Side-chain swaps in a minibinder against a Turicibacter sanguinis protein

The site on this carboxymuconolactone decarboxylase family protein sets greasy helical surface beside charged and polar groups, so an 83-residue minibinder must cover the one while accommodating the other. All structures and binding outcomes here are predictions, and none comes from measurement.

Target sequence: MSEFYKSGPAETKHINYWLATNYFGDYYTRRVLDLKQREMLTFCFLAALGDCEPQLTSHAVANMRIGNDKLFLIDIVSACLPFIGYPRSLNAIRCIQQASK

Starting binder: MNKKERAELARAQLEEAQELGAAHGVSPELAGFLFTRKVALFYMREKDYRMAEAVYEVGIETTKDEEEKKALKKRLKRVRKKI

Computed backbone of the complex, before any changes:
């Protein structure tokens, strides 16, 4: 999260830097949701939006690194299935599996 | 924390979740739905049943979907058995 701006191809790093410093920076450091909760929710929001698979895979990796493990994320997506739909749930599971390779 | 403080924390967490959702293009309704179910599960996994209870209670207070309210009430009953 604090290093989000260092990720991605060179041609889009300015967008990531702007997001990290201007849109996400202060808000991510002063809040009542902890880091694990925020990363879990961000993953859920991306899964629900769909069509965000590179970002969803990156956030699955970030979630696993901070302790929201693979089985937890699968459980989270499975609980979403009736509400976000089958295609988006399958995509999220695939991204979780891909992030764990 | 006492019960009032847990409720206040859960309400603040919901507001933050809706702001985070808006930043990703997620409606406040969908963000609230995902917050309630997923953050409660997060607290259940950590065995913080009193915070899971508070999250479910906030979800019941705020949802306009009667079927969701009914589902959350069932979950609330189960969490209370763990306290």

Each variant is made from, and compared with, the best design so far, called the baseline. Swaps are always in the binder.

1. L20I+R45M. In the starting design, Leu20 rests on target Arg38 and Phe45, and Arg45 on target Phe72. The variant is predicted to be a worse binder. Both new residues keep those partners, but binder Arg37 and Lys38 lose some packing. Neither swap can be blamed alone.

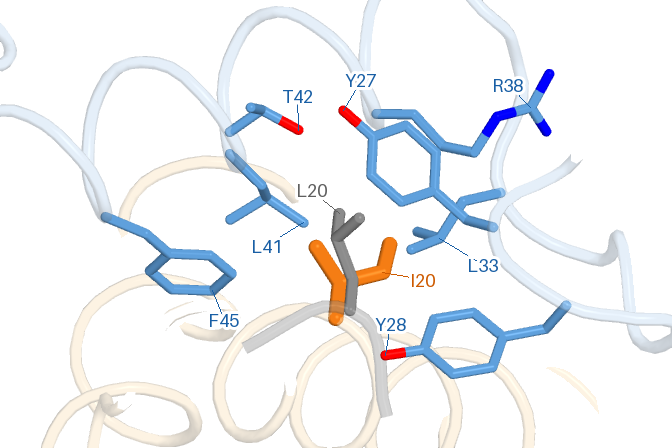
L20I near target Arg38 and Phe45, with the old side chain gray, the new one orange and target residues blue. In every panel, a dashed line is a polar contact in that particular model; the description keeps to bonds found in a majority of the models.

2. V39F. Val39, on helix 2, touches target Leu41. Placed in the baseline, the swap impairs predicted binding. The ring also reaches target Leu33, Gln37 and Met40, but binder Gln13 loses its hydrogen bond to the target's Val32 backbone. The extra bulk may unsettle that polar contact.

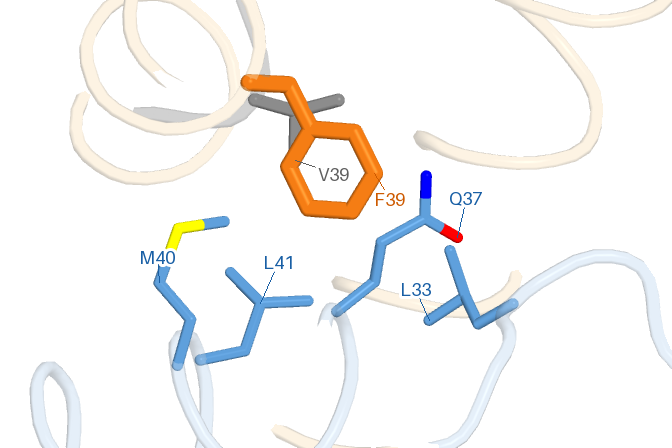
V39F with target Leu33, Gln37, Met40 and Leu41.

3. A17G+L20I. Ala17 grazes target Leu33, Leu41 and Phe45, while Leu20 lies against target Arg38 and Phe45. Computed affinity goes down. The contacts are unchanged and offer no explanation. Glycine may weaken helix 1, although its effect is not isolated.

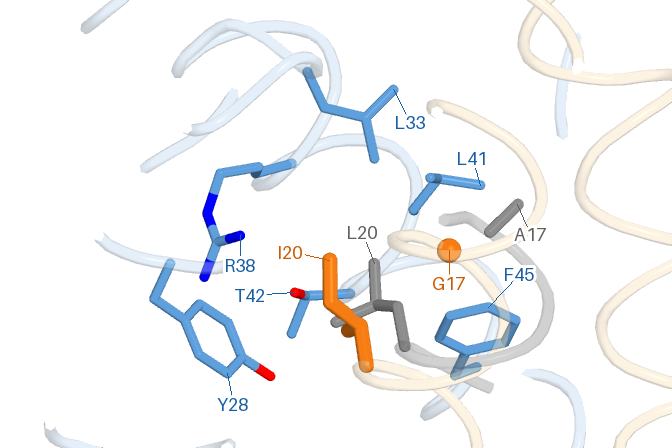
A17G+L20I near target Leu33, Arg38, Leu41 and Phe45.

4. F35L. Phe35, on helix 2, only brushes target Leu33 and Leu41. The result is a better binder by prediction, and it becomes the baseline. Leu35 packs against target Phe45, and binder Gln13 gains a hydrogen bond to target Gln37. A smaller aliphatic group probably fits this hydrophobic patch more easily than a ring.

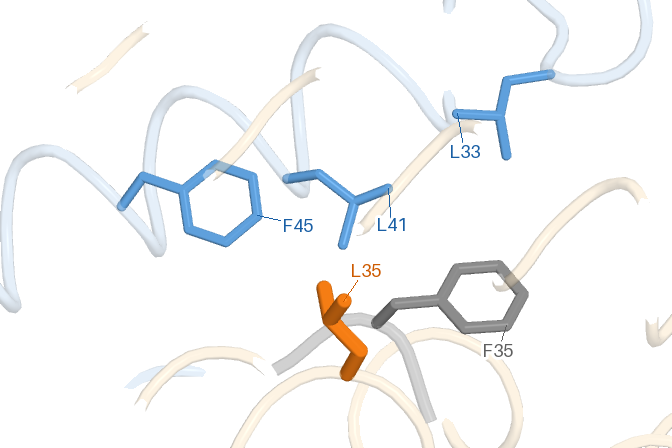
F35L with target Leu33, Leu41 and Phe45.

5. E68K. Glu68, on helix 4, makes only glancing contact with target Phe83. The swap severely impairs modelled binding. Lys68 has no steady target partner, binder Val26 leaves target Leu49, and binder Leu34 leaves target Cys44 and Cys80. These losses suggest an indirect effect on how the binder sits.

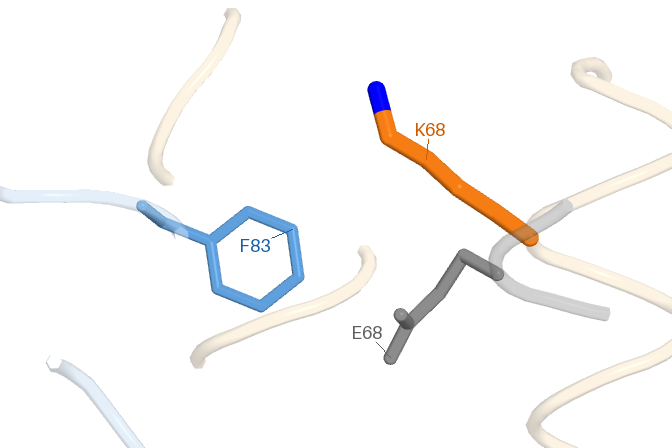
E68K near target Phe83.

6. E68A. The same glutamate at the edge of target Phe83 is shortened. Predicted affinity falls sharply. Ala68 makes no lasting contact, Val26 again loses target Leu49, and helix 1 sheds some packing. Since removing the charge and reversing it are both costly, the glutamate may help hold the binder's shape, though its target contacts do not show how.

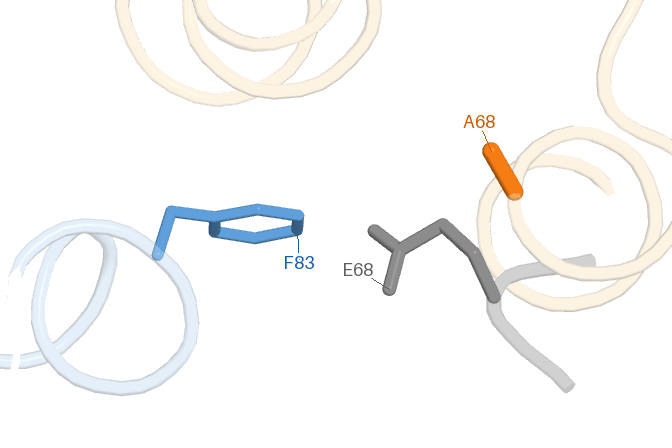
E68A near target Phe83.

7. F33H+L35I. Phe33 lies on target Phe83, and Leu35 on target Phe45. The variant is predicted to be a far better binder, and both swaps are carried forward. Each new residue keeps its partner, while binder Ala17 now packs on target Leu41 and binder Glu68 on target Phe83. The smaller ring or the altered branching may let the helices settle more closely, but their contributions cannot be separated.

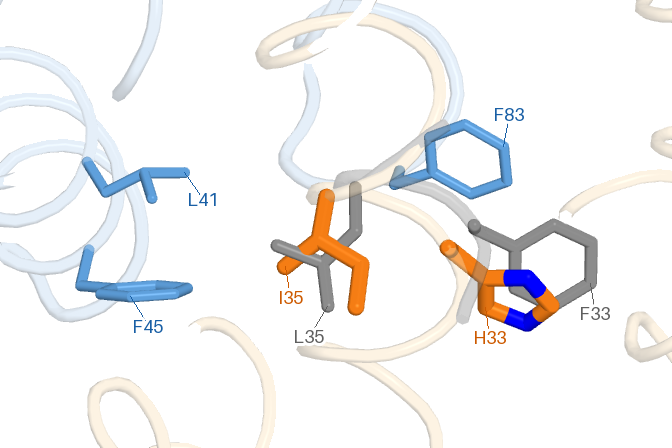
F33H+L35I with target Leu41, Phe45 and Phe83.

8. K38A. Lys38 stretches across target Met40, Cys44, Ile76, Ala79 and Cys80. This change boosts predicted binding and joins the baseline. Ala38 touches only Met40, but binder Ile35 gains target Leu41, and binder Arg37 packs on target Phe83 and hydrogen bonds to the target's Ala79 backbone. Removing a charge from nonpolar surroundings plausibly outweighs the lost packing.

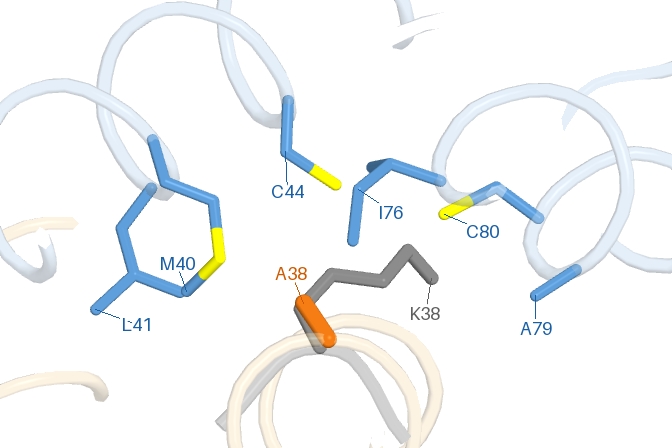
K38A with target Met40, Cys44, Ile76, Ala79 and Cys80.

9. A38V. Ala38 contacts only target Met40. Computed affinity stays about level, so alanine remains. Val38 adds target Leu41, Cys44 and Ile76, while binder Leu41 loses its hold on that isoleucine. Either small, uncharged side chain seems to suit this position, and filling more space brings no evident gain.

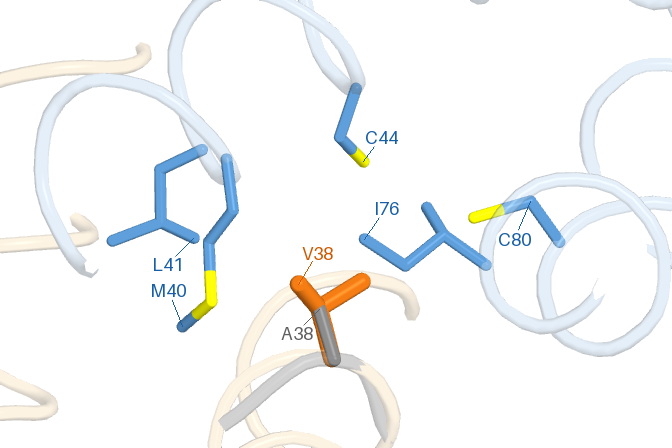
A38V with target Met40, Leu41, Cys44 and Ile76.

10. E16Q. Glu16, on helix 1, lies along target Arg31, Val32 and Leu33 and hydrogen bonds to the backbone of the latter two. Essentially no change in binding is predicted. Gln16 still packs on Val32 and Leu33 but loses Arg31 and the hydrogen bonds. Those bonds may be worth little more than the bonds to water they replace.

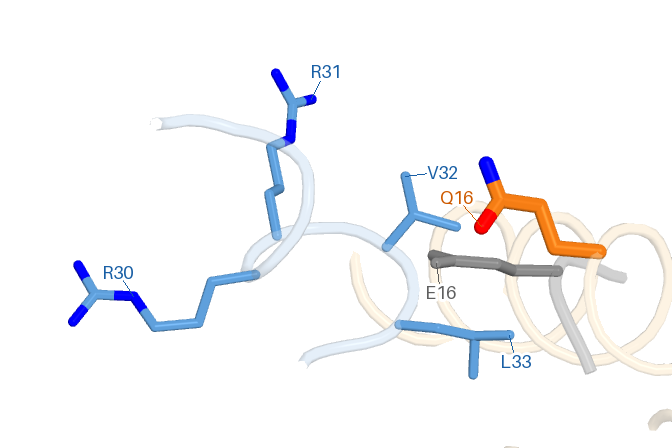
E16Q with target Arg31, Val32 and Leu33.

11. Q13Y. Gln13 packs on target Val32 and Leu33, and hydrogen bonds to the target's Val32 backbone and Gln37. Introduced into the baseline, tyrosine weakens modelled binding. It touches all these residues without forming the bonds, and binder Leu34 and Ile35 lose target Phe83 and Leu41, respectively. A compact amide probably suits this polar spot better than a ring.

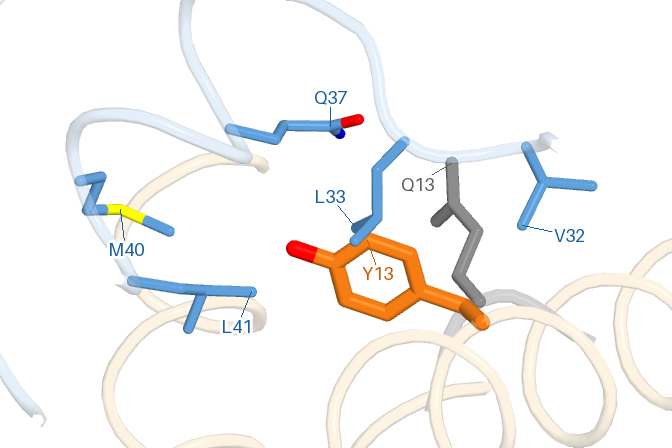
Q13Y with target Val32, Leu33 and Gln37.

12. L20D+V26L. Leu20 now packs only on target Phe45, and the loop residue Val26 covers target Phe45 and Leu49. Predicted affinity is roughly flat, and neither swap is kept. Asp20 scarcely reaches the target, whereas Leu26 retains both partners. Position 20 may contribute little, or the larger loop residue may offset a loss.

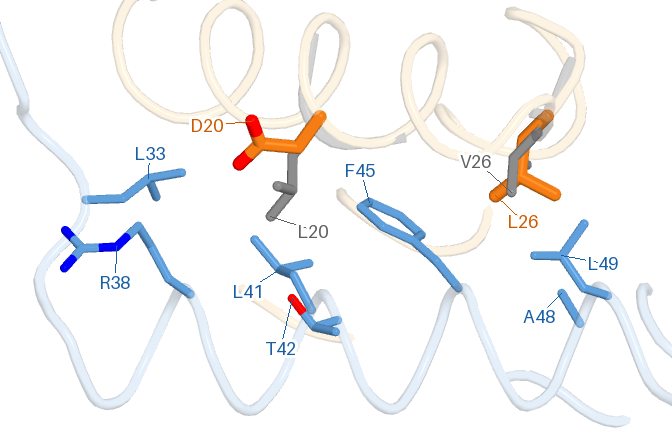
L20D+V26L near target Arg38, Phe45 and Leu49.

13. H33N+E46P. His33 sits against target Phe83, and Glu46 has no stable target contact. The variant is expected to bind about as well as the baseline, which stands. Asn33 keeps Phe83, and Pro46 stays clear of the target. Binder Arg45 trades a hydrogen bond to target Asn68 for a salt bridge to target Asp69. Position 33 apparently does not need a ring.

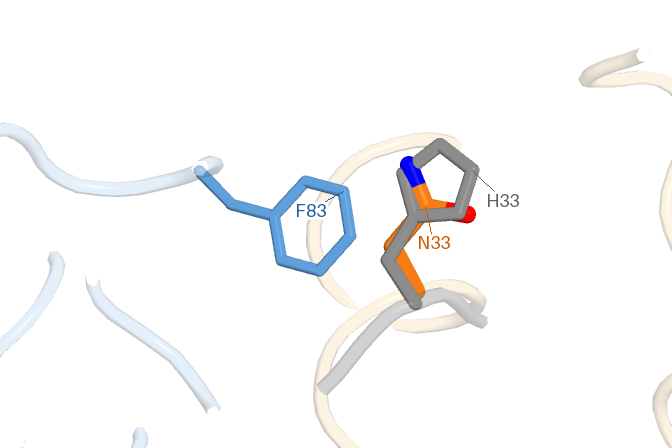
H33N near target Phe83.

14. L20I. Leu20, resting on target Phe45, is changed alone. The swap does not appreciably alter predicted binding and is not adopted. Ile20 touches both target Arg38 and Phe45. This tolerance hints that the accompanying swaps caused the losses in variants 1 and 3, although the baseline has since changed.

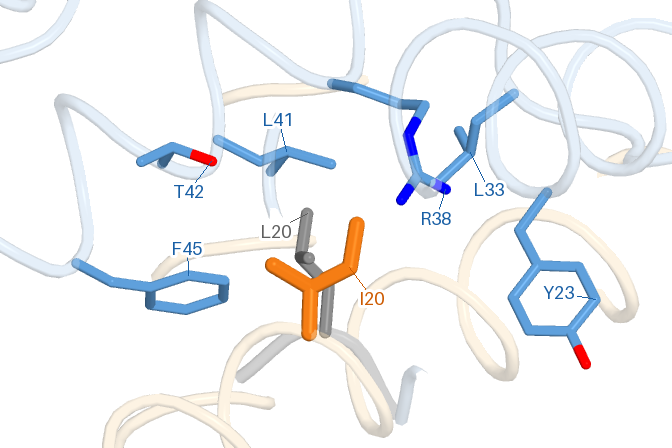
L20I with target Arg38 and Phe45.

15. L34K. Leu34, on helix 2, nestles against target Cys44, Cys80 and Phe83. Computed affinity drops steeply. Lys34 retains Cys80 and Phe83 but loses Cys44. The likely cost is burying a charge in a hydrophobic pocket, consistent with the benefit of removing lysine from position 38.

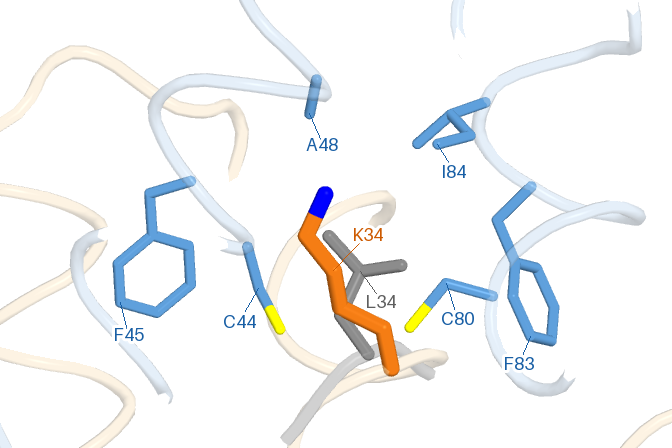
L34K with target Cys44, Cys80 and Phe83.

16. H24K. His24 packs on target Tyr23 and Phe45 and hydrogen bonds to the tyrosine. Little change in binding is predicted, and histidine stays. Lys24 gives up Tyr23 and lies along target Thr42 and Phe45. Its carbon chain can probably supply the packing while its charge remains in water.

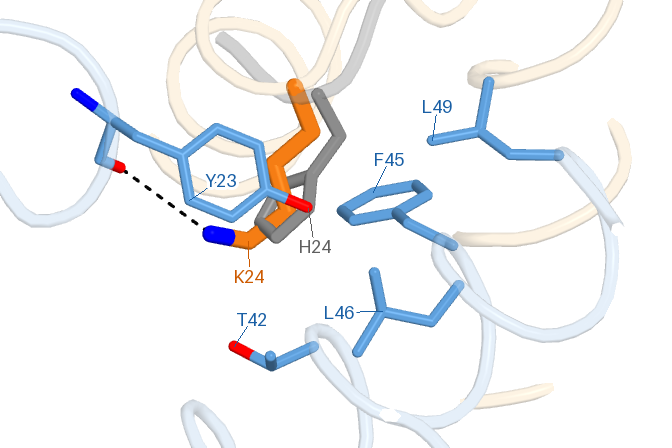
H24K with target Tyr23, Thr42 and Phe45.

The best design is variant 8, which differs from the start by F33H+F35I+K38A and is predicted to bind far better, with a confidently modelled interface.

Final binder: MNKKERAELARAQLEEAQELGAAHGVSPELAGHLITRAVALFYMREKDYRMAEAVYEVGIETTKDEEEKKALKKRLKRVRKKI

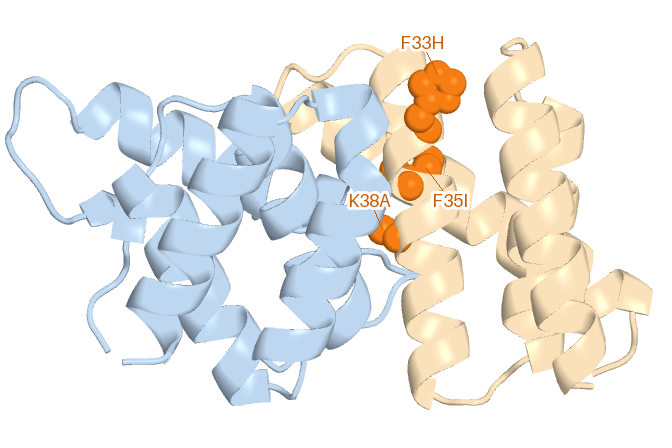
The final complex, with the target pale blue, the binder pale orange and side chains that differ from the start as orange spheres.

For this target, the predictions favor modest nonpolar side chains along binder helix 2: leucine at 34 against target Cys44, Cys80 and Phe83, isoleucine or leucine at 35 against target Leu41 and Phe45, alanine or valine at 38 over target Met40, and valine at 39. Binder Phe42, never varied, covers target Met40 and Phe72. Among polar residues, they favor glutamine at 13 for hydrogen bonding to target Val32 and Gln37, and glutamate at 68 despite its slight contact. Histidine or asparagine at 33 is compatible with target Phe83, though both come from paired swaps, and positions 16, 20 and 24 appear more forgiving. The predictions disfavor lysine at 34 or 38, aromatic bulk at 13, 35 or 39, and lysine or alanine at 68.